# Nanobody replacements at the interface with a Doc toxin

The starting design was a 120-residue nanobody (VHH) set against strands and helices of the death on curing protein (Doc toxin) from Gemmataceae.

Target sequence: MMSLPVILRSAADADIQAAYDEFEQAQAGLGNRFVARVREMLERIEAMPDMYGKVWQDVRAARLRKFRQVVYYVVFADRVEVLAVLHGSQDASVWQSRA

Starting nanobody: EVQLVESGGGVVQPGGSLRLSCAASGFSLDKYSMSWVRQAPGKGPEWVSSITGFMELTYYADSVKGRFTISRDNSKNTLYLQMNSLRPEDTALYYCAREKGGYPGKYDKSSQGTLVTVSS

A model of the two together, with the target as the first chain:
């Protein structure tokens, strides 16, 4: 089985909202483009959960196109859970504590 | 004070439809993932569906996919579950719950529940 449903944890949803707000403060419409890239990545992960490599224990990382944010996720037998959506330079302990 | 008050349960025939509502107060639905959970007599809780706060991504248990639709109306701060093509095995107490910490199955608030009975 290659396709798995992707569950966005509330903390990851909050990460996306925070980034959206910052991008909209910087430039109107930039937050919407960011969200579009997130949706595209979640669809790609759903279709091919193993596409992106592990970066720590079972946590995988997929960097968004045109943005520095990274989607951190774990693949379980019946689902994918997205733990975090954070700037790639952010301290790894933030998303590691969520695993 | 955070409150979740659900309504819309009742008795329907197999193949029928019901719409459940869950009115939230004390917090905004667009800030939290919300779930519908059901519990059939003599069984443990079963997750049914969820919607995320900001992204509004929707998720469904395999047993209800294609028949149930979760939605919300932010202007009314109300969560909904549209249940179509109901079957006797959908009979349960249904409640809405606010997810805590972003983990499935962890809830910090739940409604008391509304009974749905699917019977000839």
């Amino acid at each position: 089985m290659m396709s798995l449903p992707v569950i966005l944890r509330s903390a990851a949803d909050a990460d996306i909202q925070a980034a959206y707000d910052e991008f909209e403060q910087a430039q109107a419409g930039l937050g919407n483009r960011f969200v579009a890239r997130v949706r595209e990545m979640l669809e790609r992960i759903e279709a091919m959960p193993d596409m992106y490599g592990k970066v720590w224990q079972d946590v995988r990382a997929a960097r968004l196109r045109k943005f520095r944010q990274v989607v951190y996720y774990v693949v379980f037998a019946d689902r994918v859970e997205v733990l975090a959506v954070l700037h790639g330079s952010q301290d790894a302990s933030v998303w590691q504590s969520r695993a | 004070e955070v409150q979740l008050v659900e309504s819309g349960g009742g008795v329907v025939q197999p193949g029928g439809s019901l719409r459940l509502s869950c009115a939230a107060s004390g917090f905004s639905l667009d800030k939290y993932s919300m779930s519908w959970v059901r519990q059939a007599p003599g069984k443990g809780p079963e997750w049914v569906s969820s919607i995320t706060g900001f992204m509004e991504l929707t998720y469904y248990a395999d047993s209800v996919k294609g028949r149930f639709t979760i939605s919300r109306d932010n202007s009314k701060n109300t969560l909904y579950l549209q249940m179509n093509s109901l079957r006797p095995e959908d009979t349960a107490l249904y409640y809405c719950a606010r997810e805590k910490g972003g983990y499935p199955g962890k809830y910090d608030k739940s409604s008391q529940g509304t009974l749905v009975t699917v019977s000839s």

Numbering is sequential along each chain and follows no antibody scheme. All structures and binding effects here were computed, and none is an experimental result.

The nanobody's CDR2 region made most of the contacts. Phe54 lay against the target's helical residues Ile16, Gln17, Tyr20 and Val35, and Met55 against target Leu8, Ile16, Val35, Val38 and Arg39. Along the target strand spanning Val6 to Leu8 sat binder Leu57 and Tyr59, while Tyr103 in CDR3 touched target Arg9.

## CDR2, the target strand and the helical face

The first mutant combined T52N and Y59W. Thr52 had grazed target Leu8 and Asp13, while Tyr59 had hydrogen-bonded to the backbone of target Val6 and Leu8. The pair was predicted to be neutral, so the starting design remained the running best. Asn52 gained a hydrogen bond to Asp13 and Trp59 lost the one to Leu8, so a gain and a loss may have cancelled.

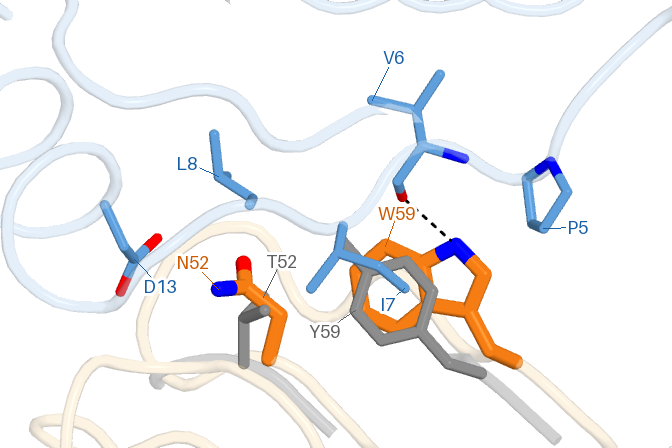
T52N and Y59W near target Val6, Ile7, Leu8 and Asp13, with old side chains gray, new ones orange and target residues blue. The close-ups each come from a single predicted structure, whose polar contacts are dashed; the discussion ignores those that don't recur across predictions.

M55P and Y103R replaced the methionine lying against the helices and the tyrosine touching target Arg9. The mutant scored far below the running best and could not be placed reliably. Proline lacks methionine's reach and backbone NH, and arginine could repel Arg9, so either may have been responsible.

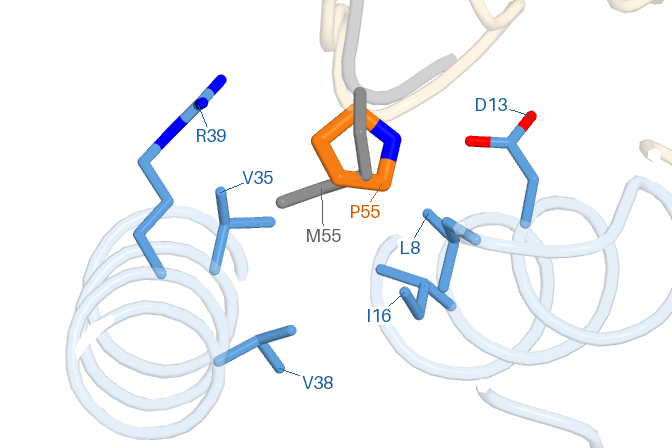
M55P laid onto the earlier pose, near target Leu8, Asp13, Ile16 and Arg39.

S33R changed a CDR1 serine lightly touching target Leu8 and Ser10, and Y59F changed the tyrosine bonded to the target strand. The calculation disfavored the pair. Phe59 still lay against target Val6 and Ile7 but lacked both hydrogen bonds, while Arg33 made only glancing contacts. The missing hydroxyl may have mattered, though its effect was not isolated.

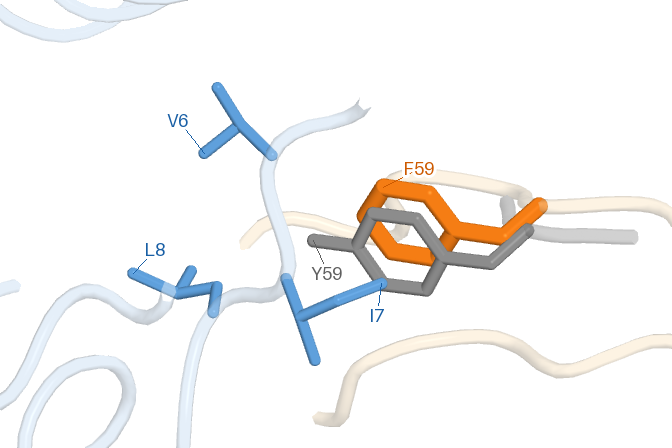
Y59F beside target Val6, Ile7 and Leu8.

G53N and F54G altered a glycine at the edge of target Asp13 and the phenylalanine spanning the helices. Together they were predicted to be strongly deleterious, and no dependable pose emerged. Losing the ring probably uncovered a hydrophobic patch, although Asn53 could also have strained the loop.

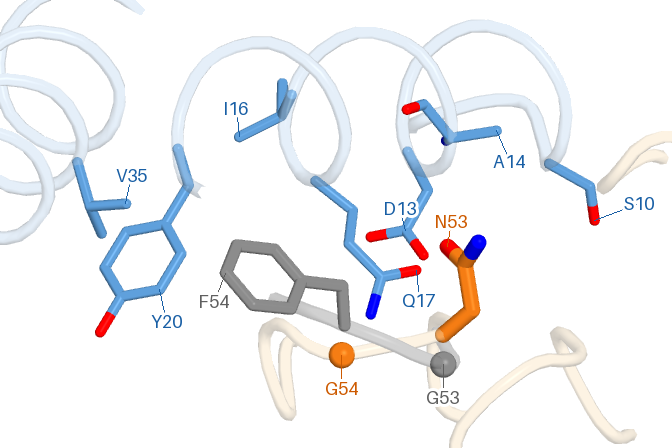
G53N and F54G laid onto the earlier pose, near target Asp13, Ile16, Tyr20 and Val35.

F54N replaced the same ring, alongside E99A at a CDR3 glutamate that had brushed target Ser10. This mutant scored far below the running best, with its placement uncertain. A small polar amide would be a poor partner for target Ile16, Tyr20 and Val35.

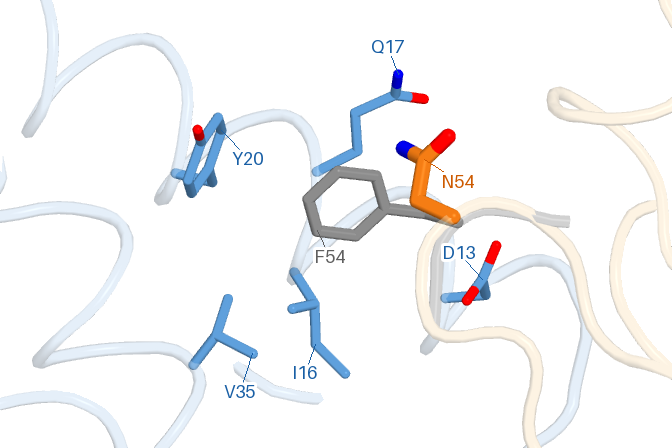
F54N laid onto the earlier pose, near target Ile16, Gln17, Tyr20 and Val35.

F54H and E99Y put new aromatic side chains at the helical contact and beside target Ser10. The calculation strongly disfavored them and gave no trustworthy pose. Histidine is smaller and more polar than phenylalanine. The results at position 54 suggested a need for a hydrophobic ring, though each mutant carried a second replacement.

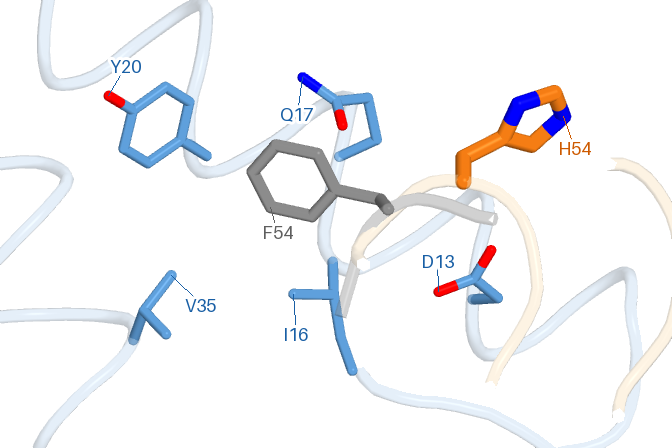
F54H near target Ile16, Gln17, Tyr20 and Val35.

M55Q was paired with P104K, changing the methionine between the target's strand and helices and a CDR3 proline just reaching target Ile7. The pair was predicted to be highly deleterious. No reliable complex was available to show which replacement was responsible.

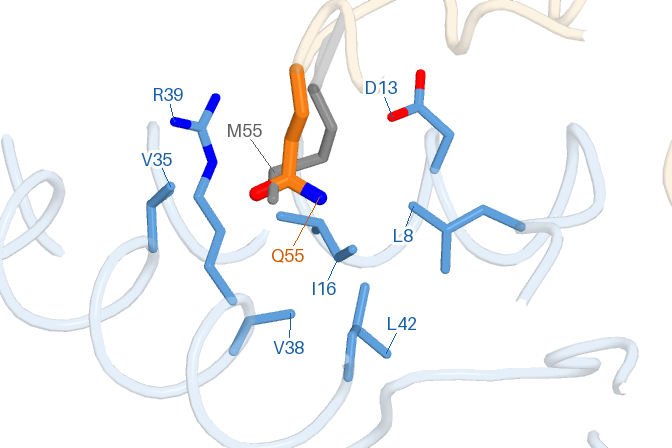
M55Q among target Leu8, Ile16, Val35, Val38 and Arg39.

M55Q was then made alone, at the same largely hydrophobic contact. It too scored far below the running best and lacked a dependable pose. This replacement was therefore sufficient for a large loss, probably because glutamine, though similar to methionine in length, brings a polar amide among nonpolar side chains.

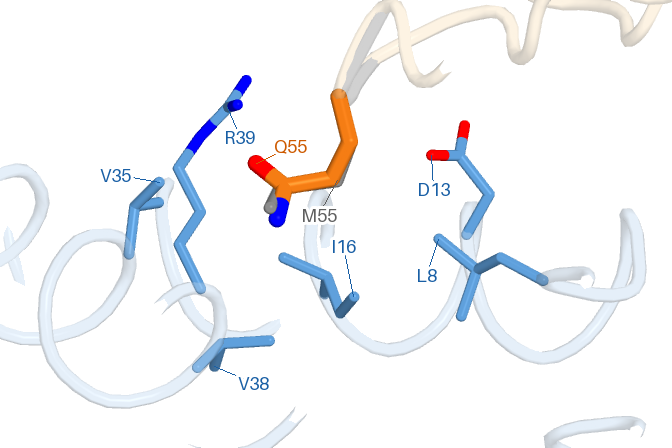
M55Q near target Leu8, Asp13, Ile16 and Val35.

## CDR3 and the CDR2 turn

G101A and P104F changed two CDR3 residues that had only skimmed target Ser10 and Ile7, respectively. The mutant scored above the starting design and became the running best. Phe104 rested against target Ile7 and Glu81, and the backbone of binder Gly102 gained a hydrogen bond to target Arg9, while Met55 lost contact with target Val38. The larger ring plausibly extended the interface, but Ala101 may also have contributed.

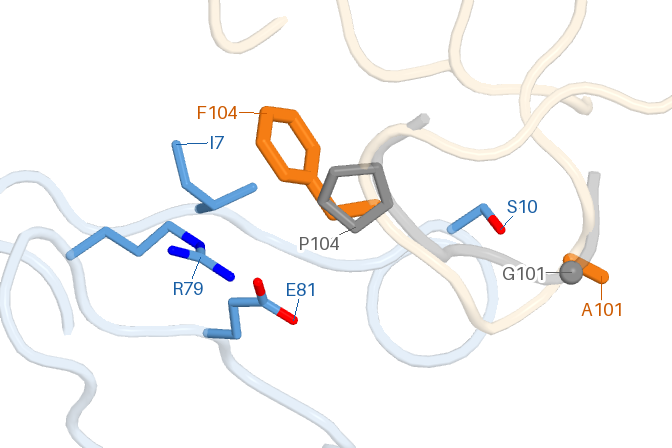
G101A and P104F near target Ile7, Ser10, Arg79 and Glu81.

E56G removed a CDR2 side chain with no persistent target contact. It was predicted to be deleterious. Glycine made no steady contact either, so the contacts did not explain the result; added loop flexibility is one possibility.

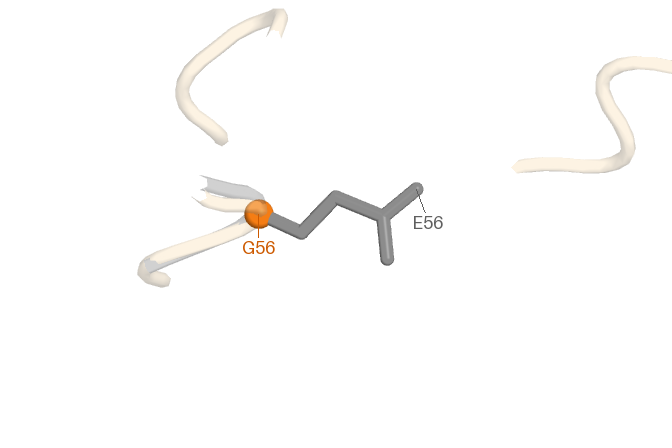
E56G, with no target residue close enough to be drawn.

T52N was next made alone, at the threonine loosely adjoining target Leu8 and Asp13. The calculation favored it, and it joined G101A and P104F in the running best. Asn52 fitted against both residues and hydrogen-bonded to the Leu8 backbone, while binder Ser33 settled against target Ser10. The amide apparently reached a partner that threonine could not. In the first mutant, Y59W or the different CDR3 may have masked this benefit.

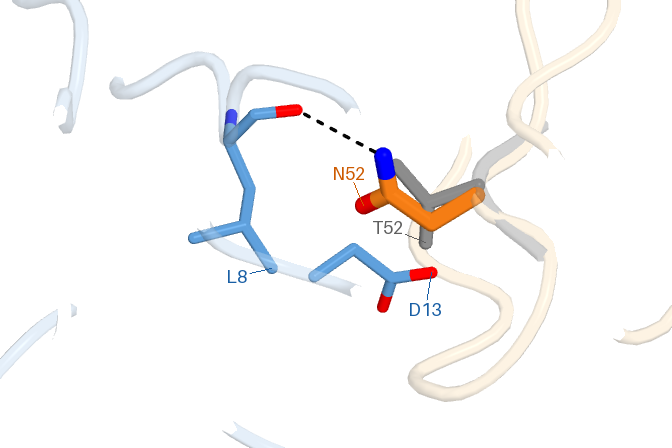
T52N beside target Leu8 and Asp13.

N52K and G53H replaced that asparagine and the adjacent glycine, whose backbone now bonded to target Asp13. The mutant scored far below the running best and had no credible placement. Two bulkier side chains may have crowded this closely fitted turn.

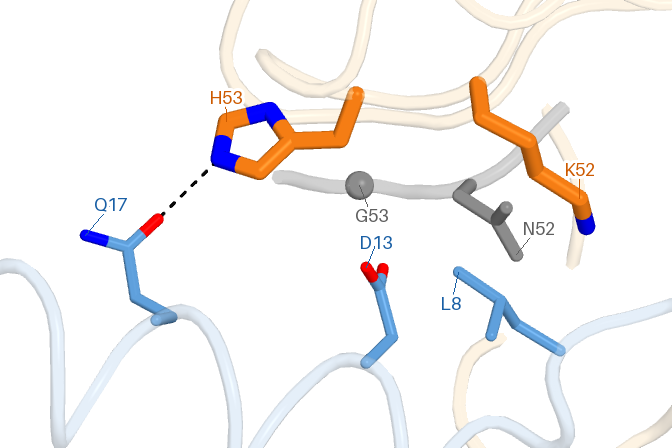
N52K and G53H near target Leu8, Asp13 and Gln17.

M55L put a branched side chain where methionine touched target Leu8, Ile16, Val35 and Arg39. It was disfavored by the calculation. Leu55 kept Leu8, Ile16 and a backbone hydrogen bond to target Asp13, but lost Val35 and both interactions with Arg39. The site seemed to need length and flexibility as well as hydrophobicity.

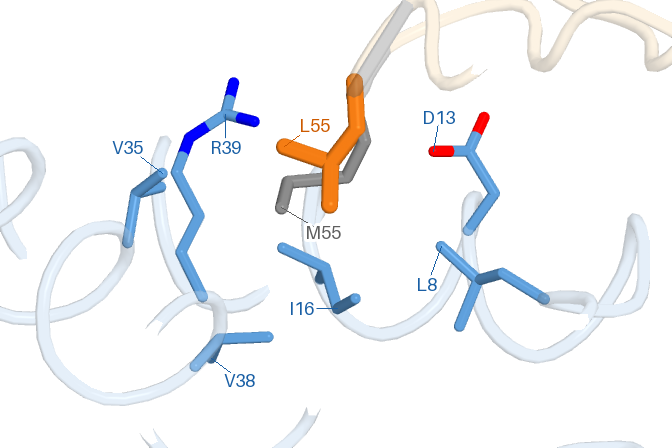
M55L among target Leu8, Ile16, Val35 and Arg39.

N52I exchanged the amide bonded to the target Leu8 backbone for a hydrocarbon. The replacement was predicted to be strongly deleterious. Ile52 still touched target Leu8 and Asp13 but could not form that bond, and binder Gly53 and Gly102 lost their backbone hydrogen bonds too. Renewed contacts with target Val6 and Val38 did not compensate, suggesting that Asn52 supported a wider polar network.

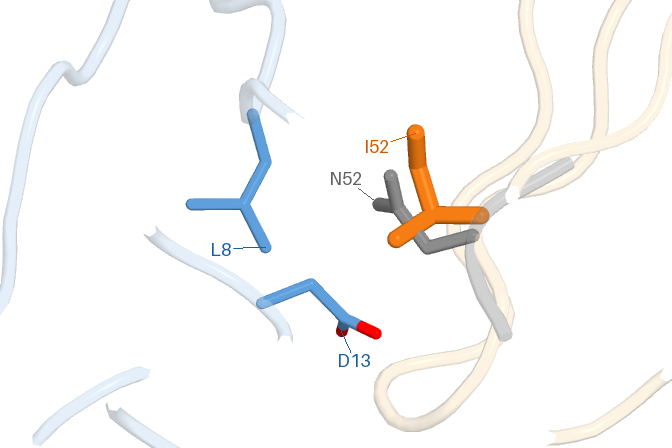
N52I beside target Leu8 and Asp13.

## Around target Leu8, Arg9 and Ser10

G102M added a side chain to a CDR3 residue that had met target Arg9 through its backbone. This mutant scored above the running best and took its place. Met102 kept that hydrogen bond and reached target Arg98, and the backbone of binder Ser33 gained a bond to target Ser10. Methionine probably added contact along the aliphatic part of Arg98.

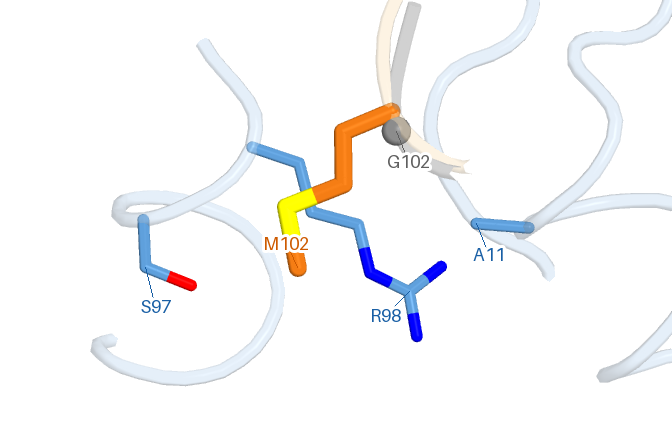
G102M near target Ala11, Ser97 and Arg98.

S33R, now alone, replaced the serine that touched and hydrogen-bonded to target Ser10. The calculation strongly disfavored it. Arg33 only grazed target Leu8 and Ser10, suggesting that it was too large for the close approach serine allowed.

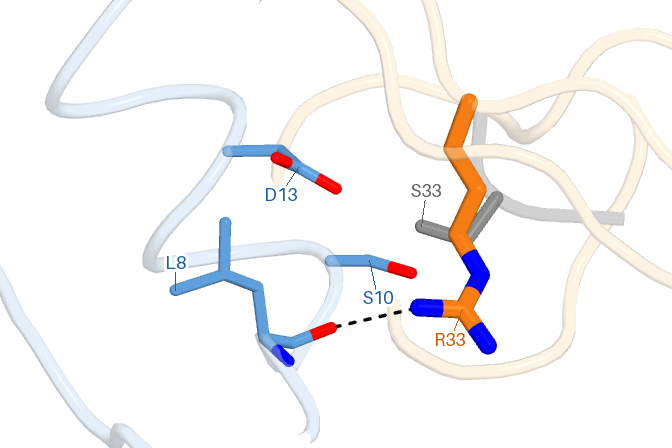
S33R near target Leu8, Ser10 and Asp13.

F104K substituted lysine for the ring lying against target Ile7 and Glu81. It scored below the running best. Lys104 lay beside target Arg9 and formed no salt bridge with Glu81, while binder Met102 lost its bond to Arg9. Charge repulsion and lost ring packing were the likely costs.

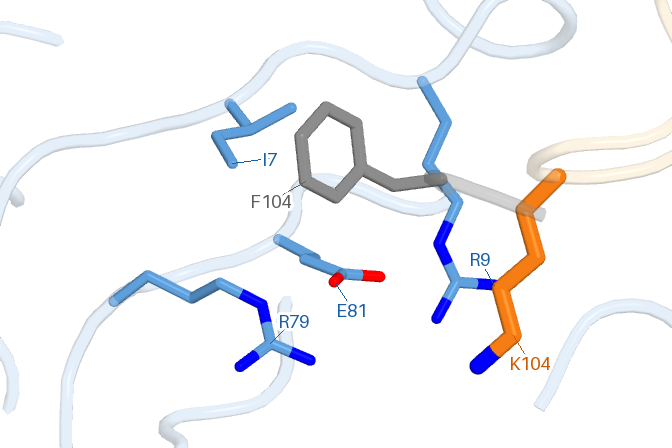
F104K near target Ile7, Arg9, Arg79 and Glu81.

S33A and N52F changed the residues hydrogen-bonded to target Ser10 and Leu8, respectively. The pair was predicted to be highly deleterious. Ala33 made no lasting contact, and Phe52 touched target Leu8 and Asp13 without a hydrogen bond. Binder Gly53, Tyr59 and Ala101 also lost bonds, to target Asp13, Leu8 and Ala11. New contacts elsewhere apparently could not make up for this network.

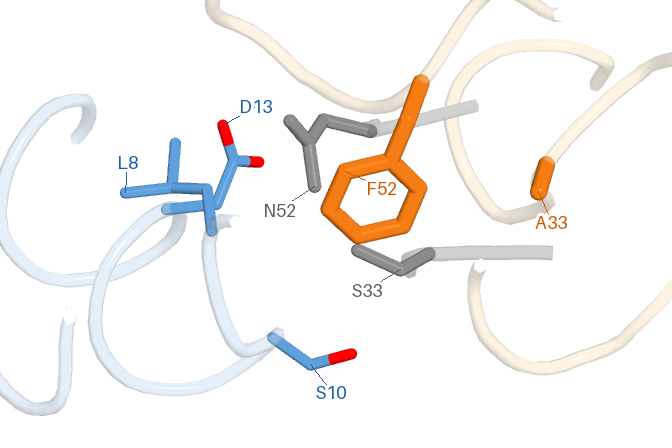
S33A and N52F near target Leu8, Ser10 and Asp13.

L57D placed a carboxylate where leucine had rested on target Leu8. The mutant scored far below the running best. Asp57 formed a salt bridge with target Arg39, but the Leu8 contact disappeared, as did the interactions of binder Ser33 with target Ser10. The charge pair seemingly did not repay those losses.

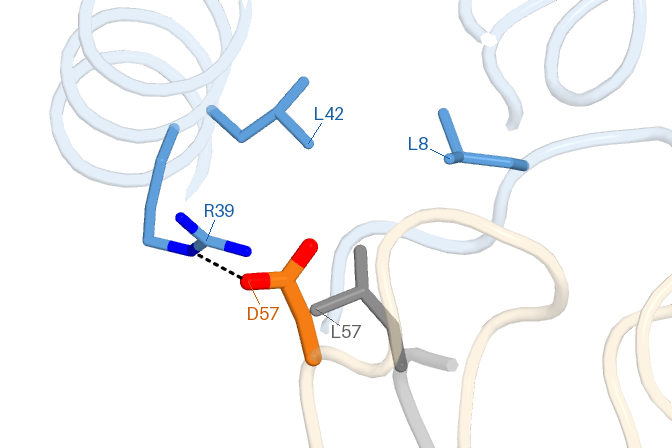
L57D near target Leu8, Arg39 and Leu42.

## The whole interface

The overall best design carried T52N, G101A, G102M and P104F. It scored far above the starting design, and its interface was predicted with confidence.

Final nanobody: EVQLVESGGGVVQPGGSLRLSCAASGFSLDKYSMSWVRQAPGKGPEWVSSINGFMELTYYADSVKGRFTISRDNSKNTLYLQMNSLRPEDTALYYCAREKAMYFGKYDKSSQGTLVTVSS

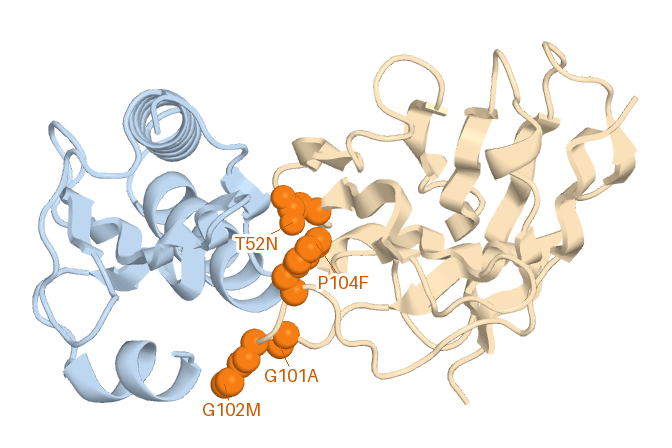
The final complex, with the target pale blue, the binder pale orange and side chains that differ from the start as orange spheres.

The predictions favored a binder with a hydrophobic CDR2 core: phenylalanine at 54 against the target helices, methionine at 55 reaching target Val35 and Arg39, and leucine at 57 on target Leu8. Around it they favored compact hydrogen-bonding residues, namely Asn52, Ser33 and probably Gly53, with the Tyr59 hydroxyl likely useful along the target strand. In CDR3 they favored methionine at 102 and the pairing of Ala101 with Phe104.

They disfavored polar replacements in the hydrophobic core, even one that formed a salt bridge. Also disfavored were leucine at 55, nonpolar or bulky residues at 52, arginine at 33, glycine at 56, and a positive charge at 104 beside target Arg9.